Engineer: The target is a 3-keto-disaccharide hydrolase domain-containing protein from Ktedonobacter sp.

Target sequence: MNTNFSDFTYQVTMQIARGDFAGITFRGDDANSRYYSYIFAQDGSYILFLYTSGTHPKTLKSGTASQFNTSSGQSNDIGVVARGSSISLYANKQEIATVTDSTFSSGQIGTIVYNTGNAVEAVYSNLKVWTF

Starting minibinder: MLRRLSYEEALRAARSGRFVIVEKVGDRITVRSFNDPEEALDAVEDALDEAERRERSGEPPMDMNFYLGPPGEVVVILIERQ

Folding the sequences together gives this model.
């Protein structure tokens, strides 16, 4: 069953057990490689990407989240609050950034891993989505 | 775009090295992406063994899906909620 969300809170507990980057996607259309992606590295650095053609995403925001627990083997809660063009990024229930982008207004949610030549393993649990 | 594979298709596809296993138990989802065909084949067999073990023991079932990933670095797995 497909799920389609416009305005929402999307939260999940994530562990990057192996590999460089993992995270979540939202307001997506995977068949056309169109989505937002919010990914973390194990050192707490993060990127919010916008994919409109599938190969060269635009960076909407990046940084290092001190709120992210970088201890080996640790899980972190990550989340997005999307309301209209406002996109707020969270780590461990604390806001780390808010951006404005109106490219997509609705779509699917998902997970994303970024394999740059090394195997990736990401574990997700406690996935929750609430709409407004 | 990922395409879901049958077990037999998964064994044949694992030689590509760009292979994804998604395992679901309750609300836990594990996404694994491989580059090494031998590692991918081992993971497929391990997933099958674990699913059989859970079925025999009556533990919460493991739903697993095998995918051949597209060329490239990024793998997206859509979340389907019931």
């Amino acid at each position: 069953m497909n799920t389609n969300f416009s305005d929402f809170t999307y939260q999940v507990t994530m562990q990057i057990a192996r590999g460089d980057f993992a995270g979540i996607t939202f307001r997506g259309d995977d068949a056309n490689s169109r989505y937002y992606s919010y990914i973390f590295a194990q050192d707490g650095s993060y990127i919010l990407f916008l994919y409109t053609s599938g190969t060269h995403p635009k960076t909407l925001k990046s940084g290092t989240a001190s709120q992210f627990n970088t201890s080996s083997g640790q899980s972190n809660d990550i989340g997005v609050v999307a309301r209209g063009s406002s996109i707020s990024l969270y780590a461990n229930k604390q806001e780390i950034a808010t951006v404005t982008d109106s490219t997509f207004s609705s779509g699917q949610i998902g997970t994303i891993v970024y394999n740059t030549g090394n195997a990736v393993e990401a574990v997700y649990s406690n996935l929750k989505v609430w709409t407004f | 775009m990922l395409r879901r594979l049958s077990y037999e298709e998964a064994l044949r596809a694992a030689r590509s090295g760009r292979f994804v296993i998604v395992e679901k138990v309750g609300d836990r989802i594990t996404v694994r992406s491989f580059n090494d065909p031998e590692e991918a084949l081992d993971a497929v067999e391990d997933a099958l063994d674990e699913a059989e073990r859970r079925e025999r023991s009556g533990e919460p079932p493991m739903d697993m899906n095998f995918y051949l990933g597209p060329p490239g670095e990024v793998v997206v797995i859509l979340i389907e909620r019931q």

Analyst: Every structure and binding outcome here is a computed prediction, and none is a measurement.

Engineer: What does E80D do to the binder?

Analyst: It ranks about the same, so the starting design remains the template, the best design so far. Binder Glu80 sits in a loop and only grazes target Met1. The shorter aspartate keeps the charge and has no lasting contact, so there seems little to lose.

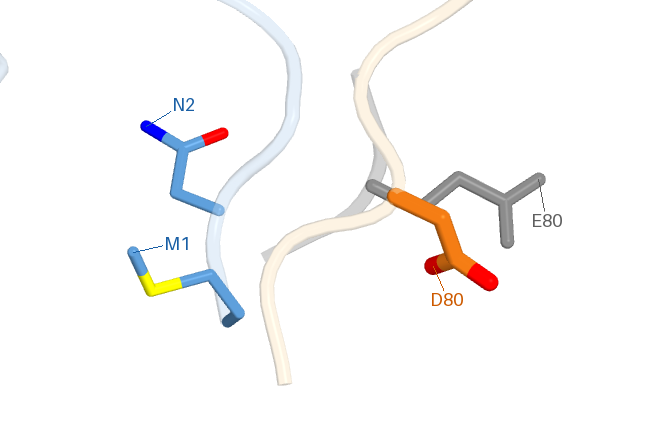
E80D near target Met1 and Asn2, with the old side chain gray, the new one orange and target residues blue. Each close-up shows one of several predicted models, with close polar atoms joined by dashes; the description keeps to bonds found in a majority of the models.

Engineer: How about D27F+E73D?

Analyst: The pair is predicted to bind worse and is dropped. Both are loop positions. Phe27 cannot make the hydrogen bond from Asp27 to the backbone of target Asn126. Asp73 rests against target Asn115 but loses Glu73's backbone bond to it and its contact with target Tyr114. Either mutation could be responsible.

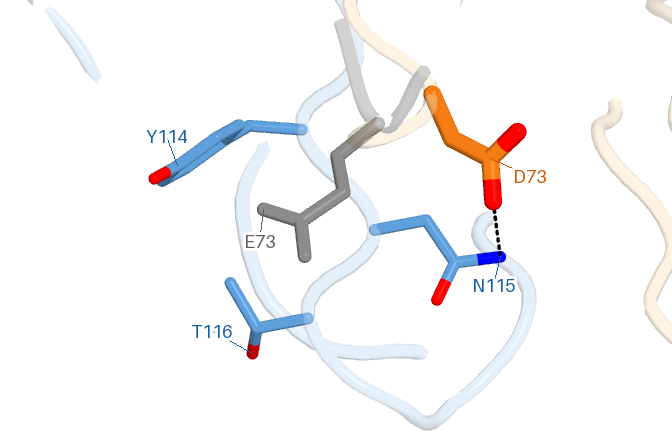
E73D beside target Tyr114, Asn115 and Thr116.

Engineer: And V74I+I77A+Q82A?

Analyst: That ranks lower than the template. In its loop, Ile74 keeps valine's contacts with target Ile112 and Tyr114 and also reaches Tyr51. Ala77 still bonds through its backbone to target Thr111, while Ala82 loses a faint contact with target Met1. Alanine may weaken the strand at 77, but this step cannot separate the effects.

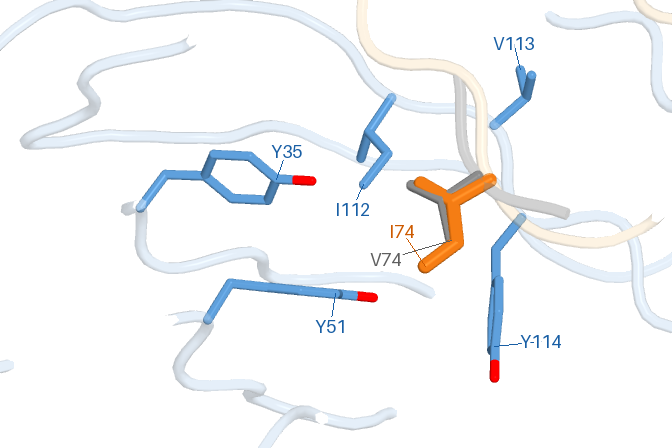
V74I among target Tyr51, Ile112 and Tyr114.

Engineer: What happens with V74P alone?

Analyst: It is a predicted gain and becomes the template. Pro74 lies against target Tyr51 as well as Ile112 and Tyr114. Its ring plausibly suits these aromatic neighbors while stiffening the loop. Elsewhere, binder Glu73 and Val76 pick up target Thr55 and Asp30, respectively, and binder Arg81 pairs backbones with target Met1, although binder Val31 loses target Tyr124.

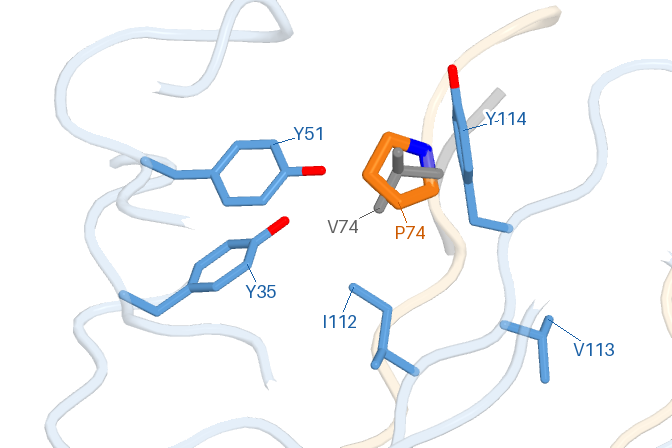
V74P among target Tyr51, Ile112 and Tyr114.

Engineer: Does I29L change anything?

Analyst: Predicted binding is essentially unchanged, and the template keeps Ile29. This residue in the binder's second strand makes a backbone hydrogen bond to target Tyr124, which either side chain allows.

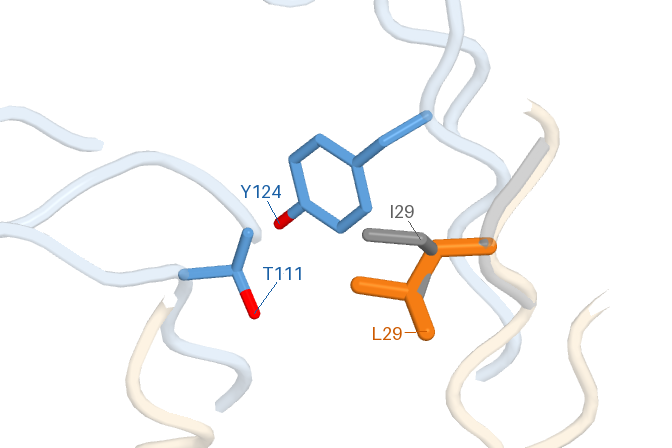
I29L near target Thr111 and Tyr124.

Engineer: What about N35D+I77M+I79A?

Analyst: Together they are expected to reduce affinity, and none is kept. In the binder's loops, Asp35 loses asparagine's hydrogen bond to the backbone of target Gly117, and the small Ala79 keeps target Ile109 and Leu127 but no longer reaches Gly110. Met77 retains the strand pairing with target Thr111 but loses a further bond to it. Binder Arg81 also leaves target Met1, so the cost may be spread across several sites.

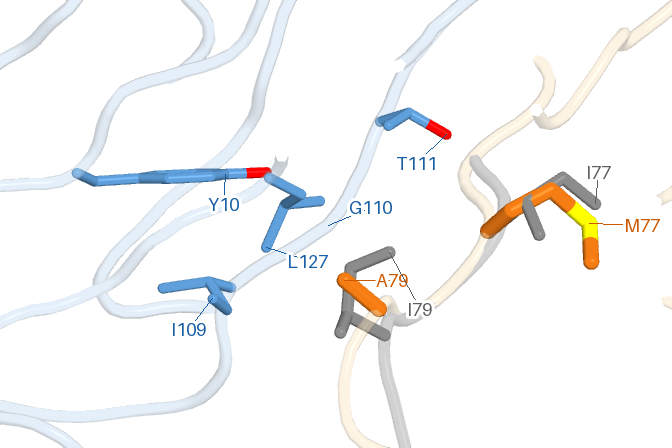
I79A and I77M with target Ile109, Gly110, Thr111 and Leu127.

Engineer: How does L78N fare?

Analyst: It ranks level with the template, which stays as it is. Leu78, in the binder's fourth strand, lies against target Asp30 and Gln108. Asparagine keeps those contacts and hydrogen-bonds to both. Such bonds may simply replace ones these polar groups would make with water.

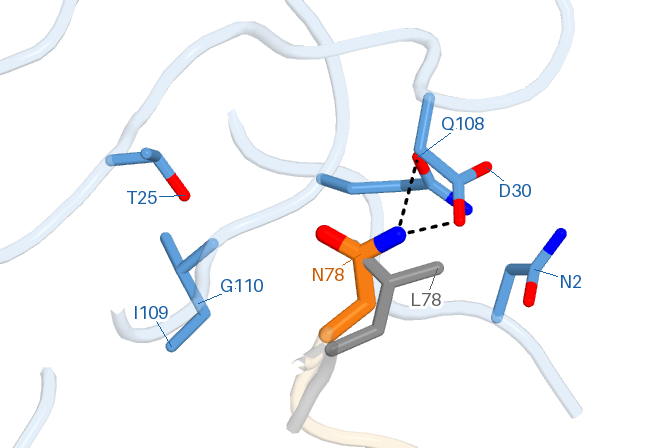
L78N beside target Asp30 and Gln108.

Engineer: What comes of F34V+E80L?

Analyst: A large predicted loss, so the pair is discarded. Loop position 34 only brushes target Ala119 with either residue, and Leu80 gives up Glu80's contact with target Met1. The binder shifts on the target, losing the salt bridge from its Arg32 to target Glu121 and contacts with target Thr55 and Tyr51. Phe34 might support the binder's own fold, but its effect is not isolated.

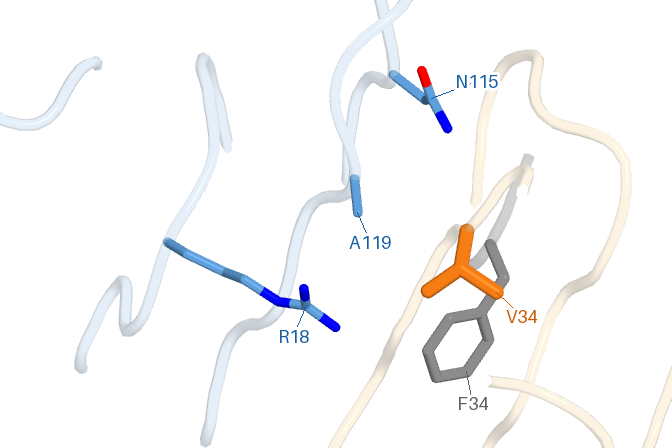
F34V near target Arg18, Asn115 and Ala119.

Engineer: And D27N+T30K+E73A?

Analyst: This set is computed to be unfavorable, and the template stands. Lys30, on the second strand, forms a salt bridge with target Glu121, but binder Arg32 loses its own, so the added charge seems only to swap partners. Ala73 drops the contact with target Thr55, and position 27 stays at the fringe of the interface.

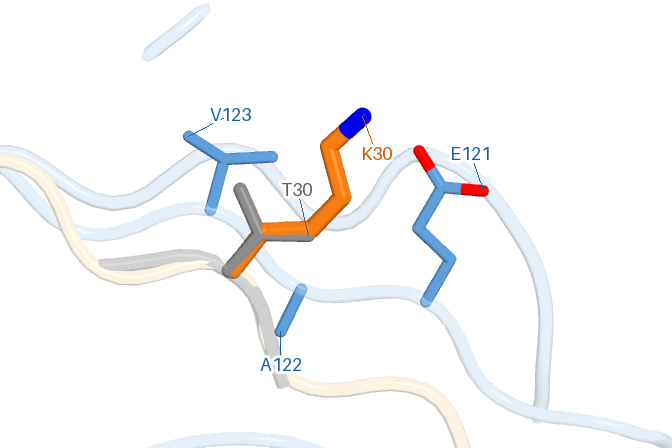
T30K alongside target Glu121, Ala122 and Val123.

Engineer: What is the outcome for V31M+S33H+I79M?

Analyst: It is predicted to bind worse and is set aside. Met31 spreads from target Val113 onto Thr111, Ile112 and Tyr124, and His33 leans on target Asn115. However, Met79 loses target Gly110, and binder Glu73, Val75 and Val76 each lose packing. The added bulk may crowd the binder's fourth strand.

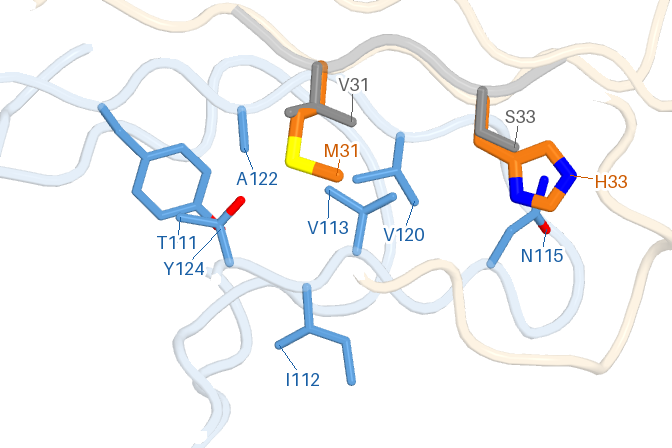
V31M and S33H with target Val113, Asn115, Val120 and Tyr124.

Engineer: How about I29L+E73I+L78Q?

Analyst: The combination ranks lower and is not adopted. Leu29 adds side-chain contact with target Tyr124, Ile73 touches target Thr55 as glutamate does, and Gln78 adds a hydrogen bond to target Gln108. These contacts do not explain the result.

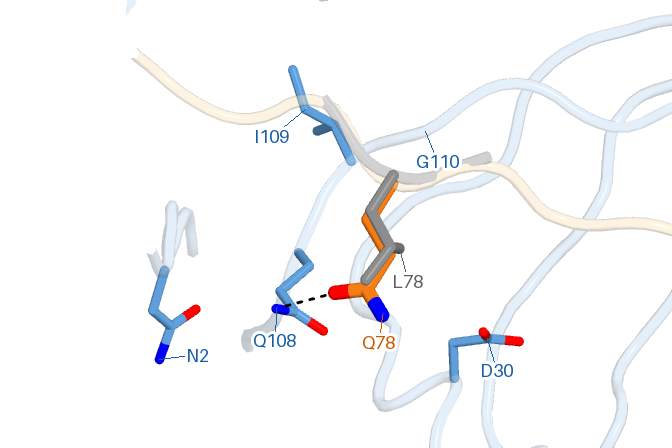
L78Q beside target Asp30 and Gln108.

Engineer: What does S33D+L78N do?

Analyst: It is expected to enhance affinity, and both mutations enter the template. Ser33, in the loop after the second strand, offers only a backbone pairing with target Val120. Asp33 keeps that, adds hydrogen bonds to target Asn115 and the Val120 backbone, and nestles against target Asn115 and Ala119. Its own backbone also bonds to target Arg18, which loses its salt bridge with binder Glu39. Asn78 touches only target Gln108. Since L78N alone is neutral, Asp33 is the likely source of the gain, perhaps because its short carboxylate fits the nearby hydrogen-bond donors.

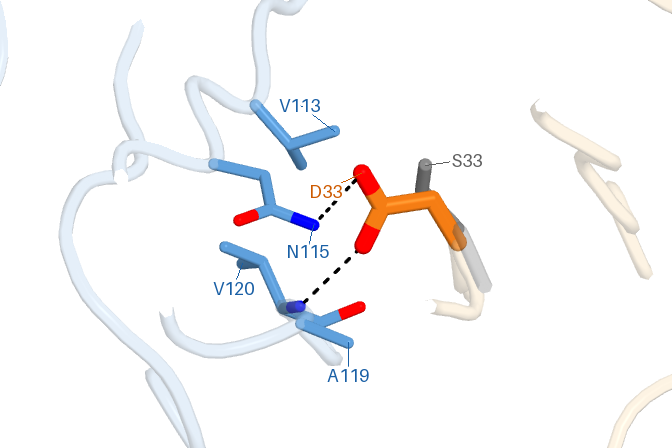
S33D next to target Asn115, Ala119 and Val120.

Engineer: What if P74V restores the original valine?

Analyst: The reversal is computed to be unfavorable, so Pro74 stays. Valine holds target Ile112 and Tyr114 but loses Tyr51. Single mutations in both directions now favor proline over valine here.

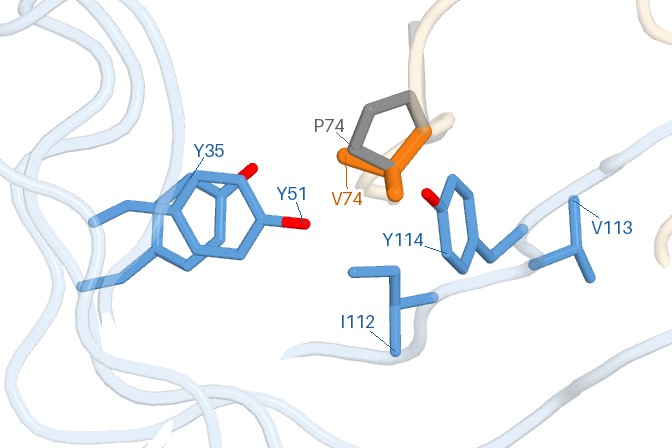
P74V among target Tyr51, Ile112 and Tyr114.

Engineer: And E80F?

Analyst: That is a predicted loss, and Glu80 remains. Phenylalanine lies against target Asn2 instead of Met1. Binder Arg81 loses its backbone pairing with target Met1, and binder Ile77 loses a hydrogen bond to target Thr111. The large ring may displace the binder's tail.

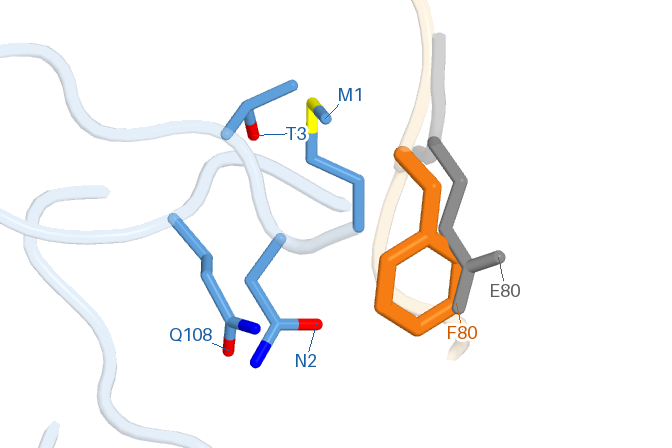
E80F near target Met1, Asn2 and Thr3.

Engineer: Where does I29L+P74I+R81E land?

Analyst: It ranks lower, leaving the template unchanged. Leu29 gains contact with target Tyr124, Glu81 keeps the backbone bond to target Met1, and Ile74 touches the same target residues as proline, including Tyr51. The contacts show no clear cause. Proline's rigidity may matter beyond its reach, or the charge reversal at 81 may carry a cost.

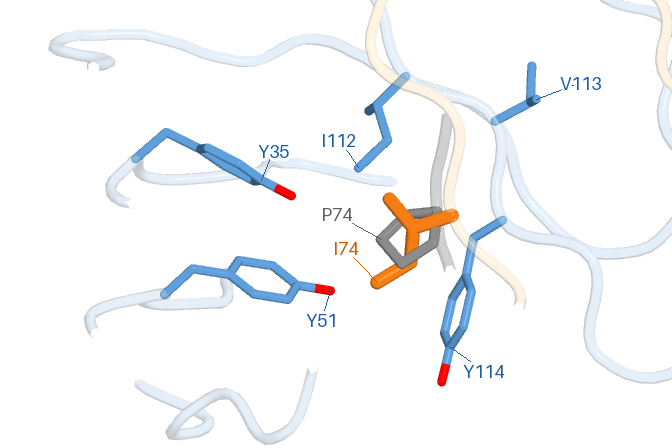
P74I among target Tyr51, Ile112 and Tyr114.

Engineer: What about F19V+I29L+P70R?

Analyst: This design is predicted to bind better, and all three join the template. Leu29 adds hydrophobic contact with target Tyr124 to its backbone bond. Positions 19, in the first strand, and 70, in a loop, have no persistent target contact before or after. I29L alone is neutral on an earlier template, and the same contact appears in two losing sets, so it cannot take the credit. An indirect effect through the binder's fold is possible.

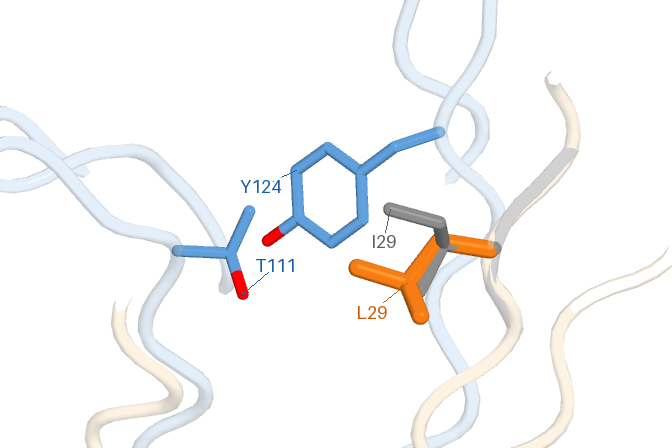
I29L with target Thr111 and Tyr124.

Engineer: And R32F+D33R+I79V?

Analyst: It is predicted to bind far worse and is rejected. Phe32 still touches target Glu121 but has no positive charge to complement it. Arg33 keeps a hydrogen bond to target Asn115 and the backbone pairing with Val120, yet loses Asp33's additional bonds to target Val120 and Arg18. Nearby, binder Asn35 lets go of target Asn115 and Ala119. The shorter Val79 loses target Gly110 and a backbone hydrogen bond to target Thr3. All three mutations may contribute.

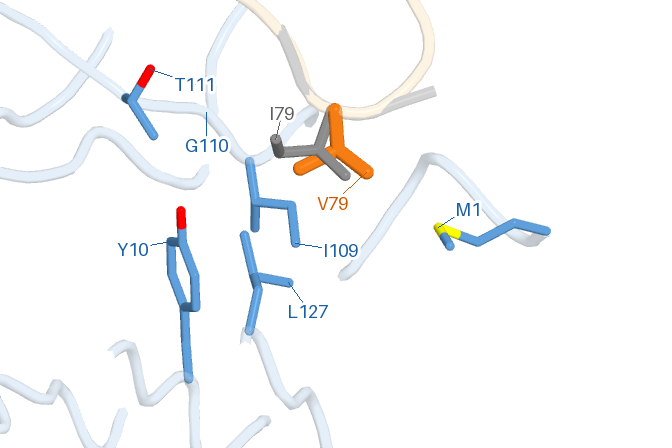
I79V beside target Ile109, Gly110 and Leu127.

Engineer: Which design is best overall?

Analyst: The template carrying F19V+I29L+S33D+P70R+V74P+L78N. It ranks far higher than the start, and its interface is predicted with confidence.

Final sequence: MLRRLSYEEALRAARSGRVVIVEKVGDRLTVRDFNDPEEALDAVEDALDEAERRERSGEPPMDMNFYLGRPGEPVVINIERQ

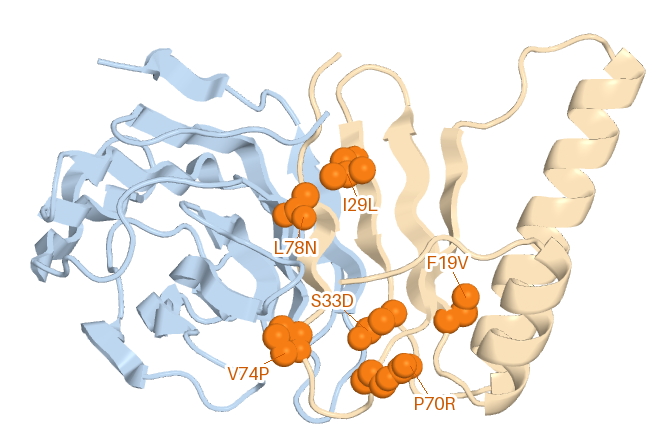
The final complex, with the target pale blue, the binder pale orange and side chains that differ from the start as orange spheres.

Engineer: So what does this target want from a binder?

Analyst: The predictions favor two binder segments that pair backbones with the target. Positions 29, 31 and 33 meet target Tyr124, Ala122 and Val120, while 75, 77 and 79 meet target Val113, Thr111 and Ile109. Aliphatic side chains at 29, 31, 75, 76 and 79 supply much of the packing.

The best-supported preferences are proline at 74, against target Tyr51, Ile112 and Tyr114, and aspartate at 33, near target Asn115 and Val120. Position 78 accepts leucine or asparagine, and 29 accepts isoleucine or leucine. Keeping Phe34, Asn35, Glu73 and Ile79 looks prudent, although their replacements occur only alongside other mutations. Every substitute tried at 79 loses target Gly110.

The predictions argue against large hydrophobic residues at 80 and, less directly, against added bulk at 31 and 33 or removing the positive charge at 32. An extra hydrogen bond or salt bridge need not improve predicted affinity, especially when it displaces an existing one.